# Refining an antibody Fv against a Tim44-like domain

The target is a Tim44-like domain-containing protein from Pseudomonadota, and the sequence used here may be just one domain of it. The site centers on its last strand and short C-terminal tail, together with the strands nearby.

Target sequence: MYAEIKLDIDERHGATQRTEVVTLNADVLEASEEGHRQIVSVRFHGMLREDSEQATPFDETWHLSRPADASRGWVVAGIQQNI

Starting Fv, heavy and light variable domains: VH: EVKLHQSGAELVNPGASVKISCKAPGYDITKFNMEWVKQRPGHGLEWIGEINAGVGFINYNEKFKDKATFTADTSSNTAYMQLSSLTSDDSAVYYCAKARGDYWGQGTTVTVSS VL: DIELTQSPSSMYASLGERVTITCKASQDIDKVLNWFQQKPGKSPKTLIYHADYLADGVPSRFSGSGSGQDYSLIISSLEFEDMGIYYCLQQYGRSFTFGGGTKLELK

Modelled complex:
Amino acid sequence: MYAEIKLDIDERHGATQRTEVVTLNADVLEASEEGHRQIVSVRFHGMLREDSEQATPFDETWHLSRPADASRGWVVAGIQQNI
Amino acid sequence: EVKLHQSGAELVNPGASVKISCKAPGYDITKFNMEWVKQRPGHGLEWIGEINAGVGFINYNEKFKDKATFTADTSSNTAYMQLSSLTSDDSAVYYCAKARGDYWGQGTTVTVSS
Amino acid sequence: DIELTQSPSSMYASLGERVTITCKASQDIDKVLNWFQQKPGKSPKTLIYHADYLADGVPSRFSGSGSGQDYSLIISSLEFEDMGIYYCLQQYGRSFTFGGGTKLELK
Repeated sequence: MYAEIKLDIDERHGATQRTEVVTLNADVLEASEEGHRQIVSVRFHGMLREDSEQATPFDETWHLSRPADASRGWVVAGIQQNI
Repeated sequence: EVKLHQSGAELVNPGASVKISCKAPGYDITKFNMEWVKQRPGHGLEWIGEINAGVGFINYNEKFKDKATFTADTSSNTAYMQLSSLTSDDSAVYYCAKARGDYWGQGTTVTVSS
Repeated sequence: DIELTQSPSSMYASLGERVTITCKASQDIDKVLNWFQQKPGKSPKTLIYHADYLADGVPSRFSGSGSGQDYSLIISSLEFEDMGIYYCLQQYGRSFTFGGGTKLELK
């Protein structure tokens, strides 16, 4: 799960390939089960450097989802951009 | 400058619906969330919710979950907000805004007649 | 919902004065707080993001500070063009909430 999330962040490099994660922090904010689905909300925050000389903050909450029977892995069901 | 371009002012009857468009030339609505904001005269700003058209994510403020409906057309890079069952409390200026960065629409005034 | 309390609700200040506007959150929001300026008849404009980062194109006389529940917007030397209404916004919670606004008028 963590490796998949970090890979999705890294895929934002696509066009320029000059975006790097300078720092990355992850906070689990919520874990719940809604009907037949498990939901985990994780806040990712830290510093990125994108095509610029100076690192800037990023702060996002990802809502991860999978079937409650764990028949499939976690997918990103939503991204809340906090800044 | 990049601008979010909203549809024009609406004068509508109570009980009707209205659909506000927000065209976003210059940014990809599948990569960045679109925020919707309400401003009534003298009442400040109130967050309605947000949509990410890329992952199909919609997050409504609980106060508006039965009032507002977000949609998007990715081929035209346009977000929409429909307001239903309009009352005088819905008379306001409505903004769309891009998450991160300083992109706000010019606002759409909705006036619900009495 | 996370409530934001802005103070003062309105104020008068003279050109060149240092102005401080405060925003208190009902819980720790870990610097996930933005500041906006709205001039009469205009859309809001981002001044400060993530408590203390200056947005692009914003004059350096604007700054932000704070952590936990207590945040401030500071204008080091007030200019005529700074008149308007200032809002804080928290984006830590599941729902985003604005402060009530601070109307800044010239003396």

Numbering runs sequentially along each chain rather than by an antibody scheme. All structures and binding effects described here are computed predictions, not measurements.

In the starting model, the heavy chain meets target G78, I79, Q81 and I83. The light chain covers target Q80 through I83 and reaches across to R43, M47, P57 and D59. Each round makes one change to the current lead, the best design up to that point.

## Round 1: heavy N33S

Heavy N33, in CDR-H1, hydrogen-bonds to the backbone of target I79, while its own backbone bonds to target Q81, against which it also packs. For the N33S variant, predicted binding deteriorates. The model yields no reliable pose, so there are no new contacts to read. Serine may be too short to reach the strand as asparagine does. We keep N33.

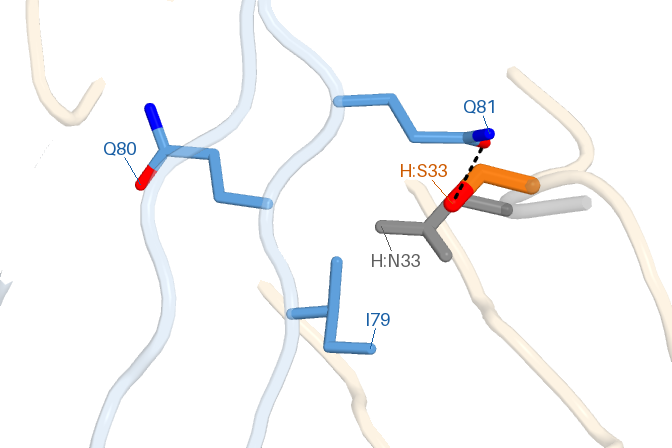
Heavy N33S beside target I79, Q80 and Q81, with the old side chain in gray, the new one in orange and target residues in blue. The close-ups each come from a single predicted structure, whose polar contacts are dashed; the text follows the consensus of the predictions, so the two can differ.

## Round 2: heavy F57Y

Heavy F57, in CDR-H2, lies against target H63, G78 and I79. F57Y is expected to leave the binder about as potent as the current lead. Tyrosine covers the same patch and also reaches target Q80, but its hydroxyl finds no hydrogen-bond partner on the target. The ring seems to do the work, and phenylalanine stays.

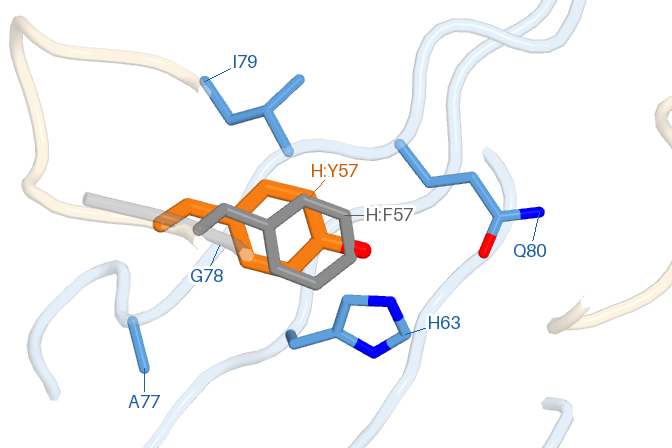
Heavy F57Y with target H63 and A77 through Q80.

## Round 3: light R94Y

Light R94, in CDR-L3, forms a salt bridge with target E30. R94Y likely favors complex formation by a wide margin, and it becomes the current lead.

The salt bridge is gone. Instead, the tyrosine packs against target H63 and Q80, and its backbone bonds to Q80, replacing a bond from light G93. Heavy E50 now hydrogen-bonds to Q80 too, and heavy F57 packs against it. Heavy N33 adds a bond to target Q81, although heavy A99 loses touch there. My reading is that enclosing Q80 with both chains is worth much more than a peripheral ion pair, which must compete with water.

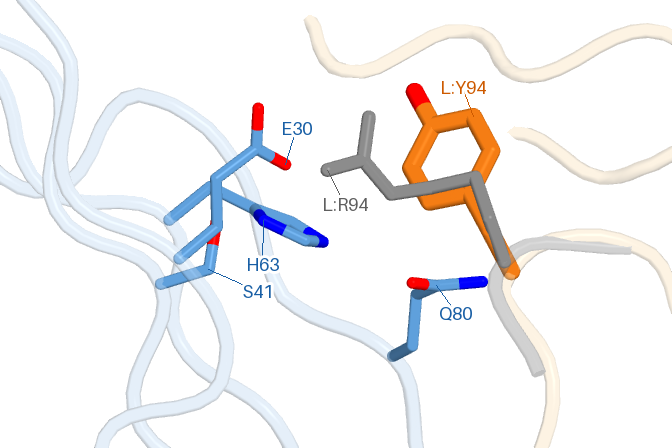
Light R94Y with target E30, S41, H63 and Q80.

## Round 4: heavy F57Y

The same change is now made alongside light Y94, with heavy F57 touching target H63, G78, I79 and Q80. This variant is predicted to show far weaker binding than the current lead. No dependable pose emerges. Since positions heavy 57 and light 94 now share H63 and Q80, there may no longer be room for a hydroxyl that was harmless in round 2. Tolerance at a position can depend on its neighbors. F57 stays.

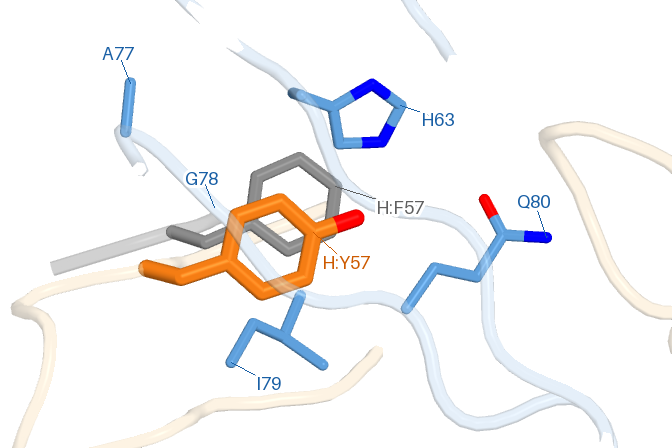
Heavy F57Y in the light Y94 background, with target H63 and A77 through Q80.

## Round 5: light Q91F

Next comes light Q91F in CDR-L3, where glutamine hydrogen-bonds to the backbone of target Q81 and packs against N82. Binding is predicted to be diminished. Phenylalanine keeps the N82 contact but cannot make the hydrogen bond, which plausibly leaves a backbone group covered and unsatisfied. Heavy A99 regains target Q81, and light Y49 replaces heavy R100 against target I83, but these shifts apparently do not compensate. The change is dropped.

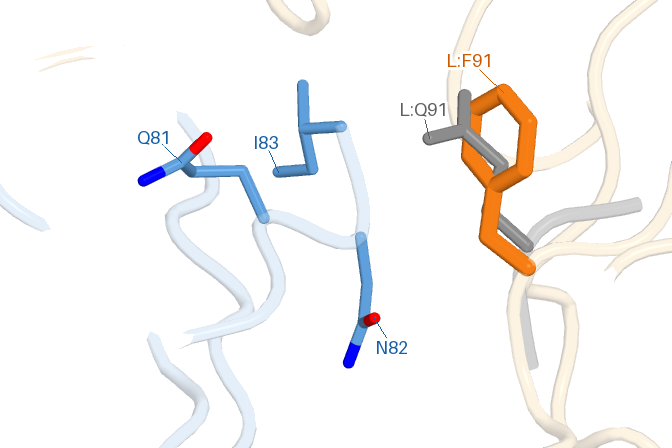
Light Q91F with target Q81, N82 and I83.

## Round 6: light F96Y

Light F96, also in CDR-L3, only grazes target Q80 and Q81. Should F96Y be made, recognition of the target is expected to continue much as before. The hydroxyl bonds to target N82. At target Q81, heavy K31 gains a backbone bond while heavy N33 loses a hydrogen bond and its packing. Gains and losses may simply cancel, and the current lead stands.

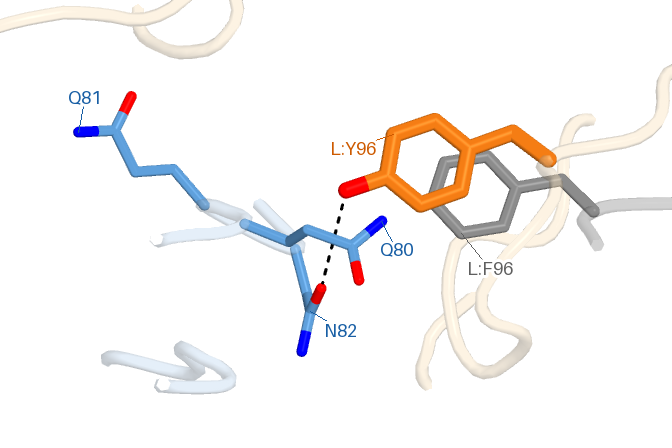
Light F96Y with target Q80, Q81 and N82.

## Round 7: light V32S

Light V32, in CDR-L1, rests against target N82. For the V32S variant, modelled binding persists about unchanged. Serine keeps that contact and bonds to the N82 backbone, while heavy-chain contacts appear with target R12, H13 and A77. However, light H50 lets go of target D59, and heavy N33 loses a bond to target Q81. This looks like another even trade, so valine remains.

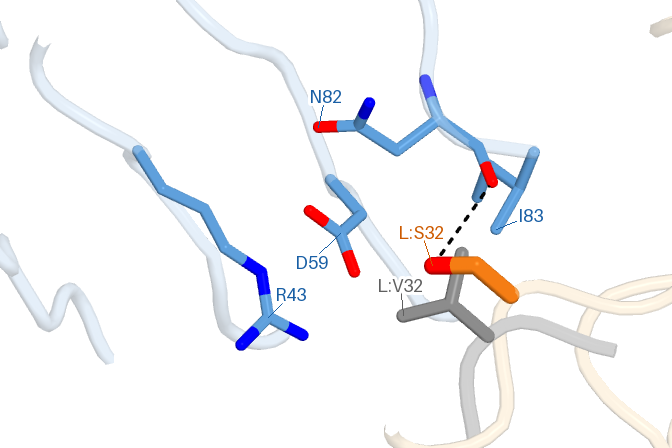
Light V32S with target R43, D59, N82 and I83.

## Round 8: heavy N33I

In the current lead, heavy N33 bonds to the target I79 backbone and engages Q81 through packing and through both side-chain and backbone bonds. N33I is predicted to render the binder far less potent. The variant cannot be placed on the target with confidence. Isoleucine is close to asparagine in size but branched and nonpolar, so it probably suits the strand's exposed polar groups poorly. We keep asparagine.

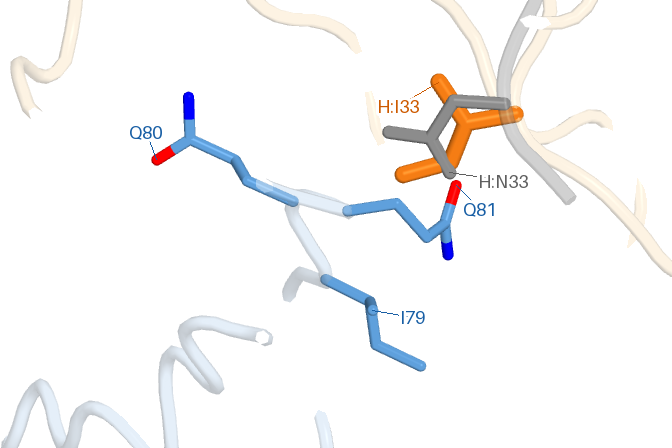
Heavy N33I laid onto the earlier design's pose, with target I79, Q80 and Q81.

## Round 9: light Y53R

Light Y53, in CDR-L2, packs against target M47 and P57. Y53R likely disfavors complex formation, and strongly. Arginine still touches P57 and bonds to the backbone of target A55, but the M47 contact disappears, as does the packing of light H50 on target D59. Methionine and proline offer a nonpolar surface that presumably suits a flat ring better than a flexible, charged chain. Tyrosine stays.

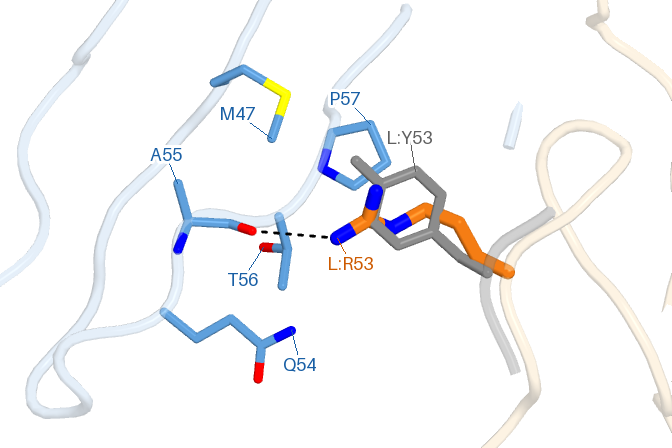
Light Y53R with target M47 and Q54 through P57.

## Round 10: heavy R100K

Heavy R100, in CDR-H3, bonds to the backbone of target P57 and packs against I83. The R100K variant is expected to bind on par with the current lead. Lysine gives up both contacts and makes a backbone-to-backbone bond with I83. At target Q81, a backbone bond from heavy K31 appears and a bond from heavy N33 goes. The guanidinium group thus seems dispensable, but with nothing gained, R100 is kept.

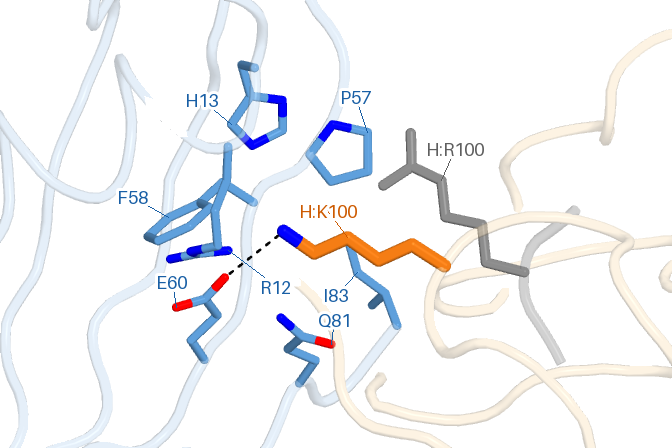
Heavy R100K with target residues including R12, H13, P57, Q81 and I83.

## Round 11: light V32A

Here light V32A trims the valine that sits against target N82. Binding is predicted to be essentially unaffected. Alanine merely brushes target D59 and N82. Heavy A99 picks up packing on target Q81, and heavy N33 loses a bond to it. Together with the serine result, this suggests that valine's bulk contributes little. The current lead is unchanged.

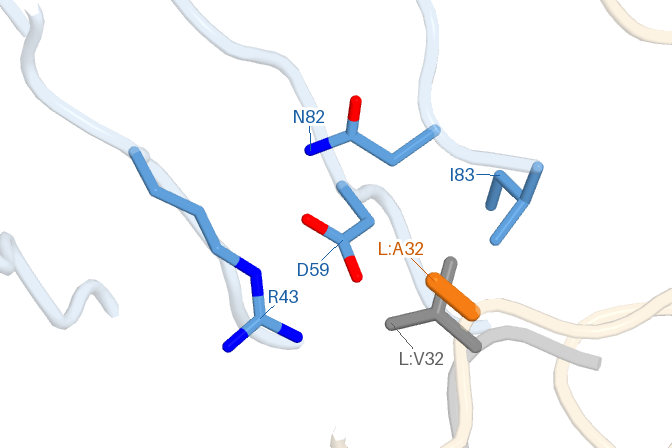
Light V32A with target R43, D59, N82 and I83.

## Round 12: light F96R

Light F96 still makes only glancing contact with target Q80 and Q81. Should F96R be made, recognition of the target is expected to improve, and this variant becomes the current lead.

Arginine packs along Q80 and hydrogen-bonds to the Q81 backbone and to N82. Heavy K31 also gains a backbone bond to Q81. Tyrosine reached N82 as well, but at a cost to heavy N33. Arginine's length and multiple donors probably let it engage more of this polar stretch without that sacrifice.

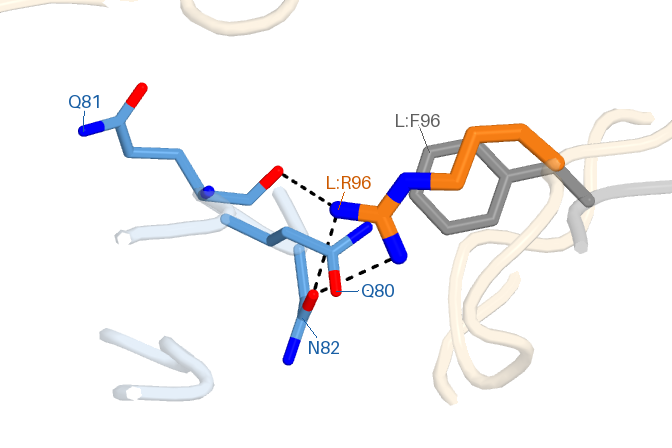
Light F96R with target Q80, Q81 and N82.

## Round 13: light Q91K

Light Q91, now alongside R96, still bonds to the target Q81 backbone and packs against N82. For the Q91K variant, predicted binding improves, and it is carried forward as the current lead.

Lysine preserves both contacts. Heavy F32 comes to rest on target Q81, while heavy K31 leaves target R12. Such similar contacts do not really explain the gain. A charged amine may be a better donor to the backbone carbonyl than an amide, which would also fit the poorer result for phenylalanine, which has no side-chain donor.

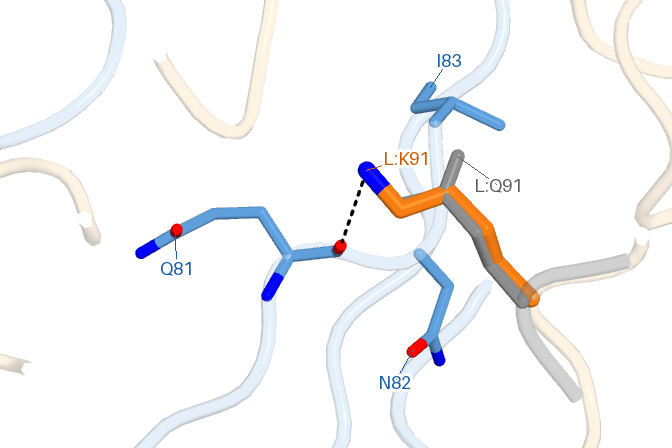
Light Q91K with target Q81, N82 and I83.

## Round 14: light V32T

Light V32 still packs against target N82, and threonine offers a similar shape with a hydroxyl. V32T is expected to leave the binder about equally potent. Threonine only skims target R43, D59 and N82. Bonds appear from heavy R100 and light K91 to the target I83 backbone, and from the light D30 backbone to target R43, without a clear predicted benefit. The position seems indifferent among small residues, and valine stays.

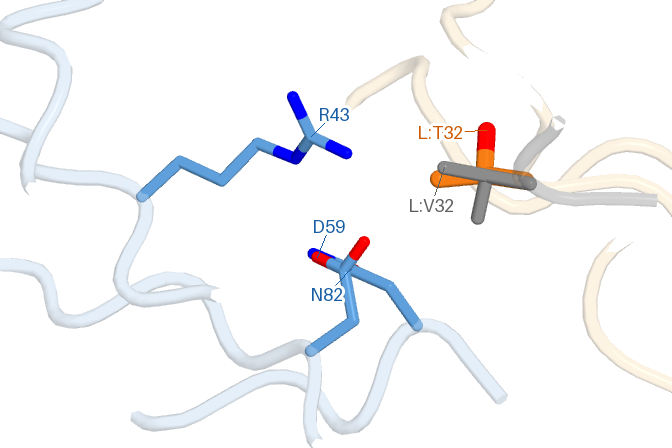
Light V32T with target R43, D59 and N82.

## Round 15: light S95L

Light S95 lies in CDR-L3 between Y94 and R96 and has no persistent contact with the target. S95L likely leaves complex formation about as it was. Leucine finds no lasting contact either, presumably because this side chain points away from the site. Serine is retained.

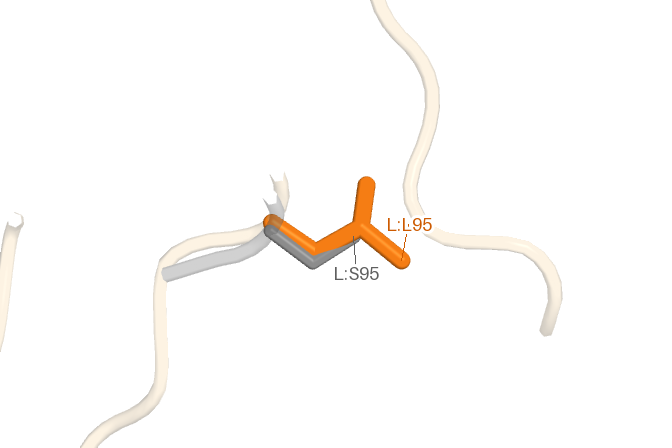
Light S95L, with no target residue near enough to be drawn.

## Round 16: heavy N33Y

Heavy N33 bonds to the target I79 backbone, packs against Q81 and bonds to it through its own backbone. The N33Y variant is predicted to show much weaker binding than the current lead.

Tyrosine still bonds to the I79 backbone and packs against I79 and Q81, but the backbone bond to Q81 is lost. Heavy F32, E50 and F57 lose their packing on target Q81, Q80 and H63, respectively, despite new contacts at target A77, Q80 and N82. The large ring probably pushes its neighbors out of register. With serine and isoleucine also disfavored, this position appears to need both the size and the polarity of asparagine, which stays.

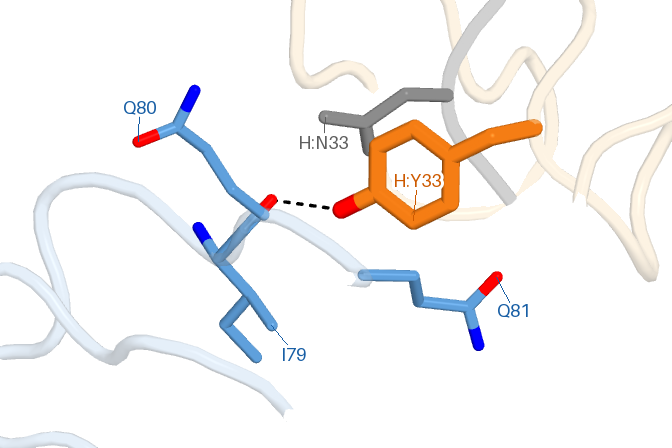
Heavy N33Y with target I79, Q80 and Q81.

## The final design

The best design overall is the lead from round 13, carrying light R94Y, F96R and Q91K, all in CDR-L3. It is predicted to bind far better than the starting Fv, though the modelled interface is only moderately confident.

Final sequence: VH: EVKLHQSGAELVNPGASVKISCKAPGYDITKFNMEWVKQRPGHGLEWIGEINAGVGFINYNEKFKDKATFTADTSSNTAYMQLSSLTSDDSAVYYCAKARGDYWGQGTTVTVSS VL: DIELTQSPSSMYASLGERVTITCKASQDIDKVLNWFQQKPGKSPKTLIYHADYLADGVPSRFSGSGSGQDYSLIISSLEFEDMGIYYCLQKYGYSRTFGGGTKLELK

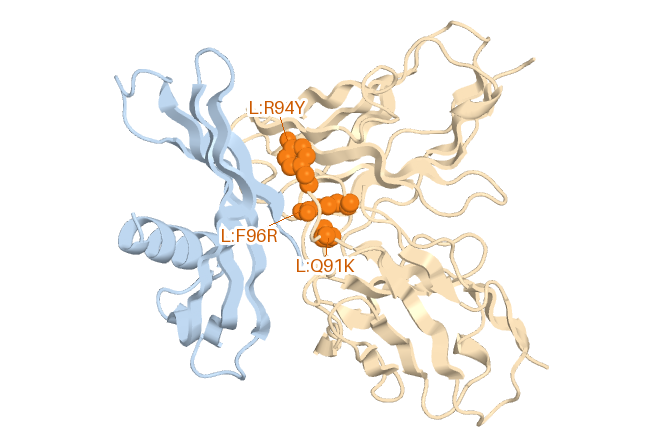
The whole final complex, with the target in pale blue, the binder in pale orange and the side chains that differ from the start as orange spheres.

## What this target wants from a binder

The predictions favor a binder that closes around target I79 through N82 and satisfies the polar groups there. That means a compact amide at heavy 33 and long, positively charged donors at light 91 and 96, with heavy E50 bonding to target Q80. On the flanks they favor aromatic rings: heavy F57 and light Y94 over target H63 and Q80, and light Y53 over target M47 and P57. Light D30 and H50 supply polar contacts to target R43 and D59, though neither was varied.

There is predicted latitude for small residues at light 32, leucine at light 95 and lysine at heavy 100. The models argue against shrinking or enlarging heavy N33 or making it nonpolar, removing the donor at light 91, swapping the light Y53 ring for arginine, and adding a hydroxyl to heavy F57 once light Y94 is present. They also favor packing around target Q80 over keeping the salt bridge to target E30.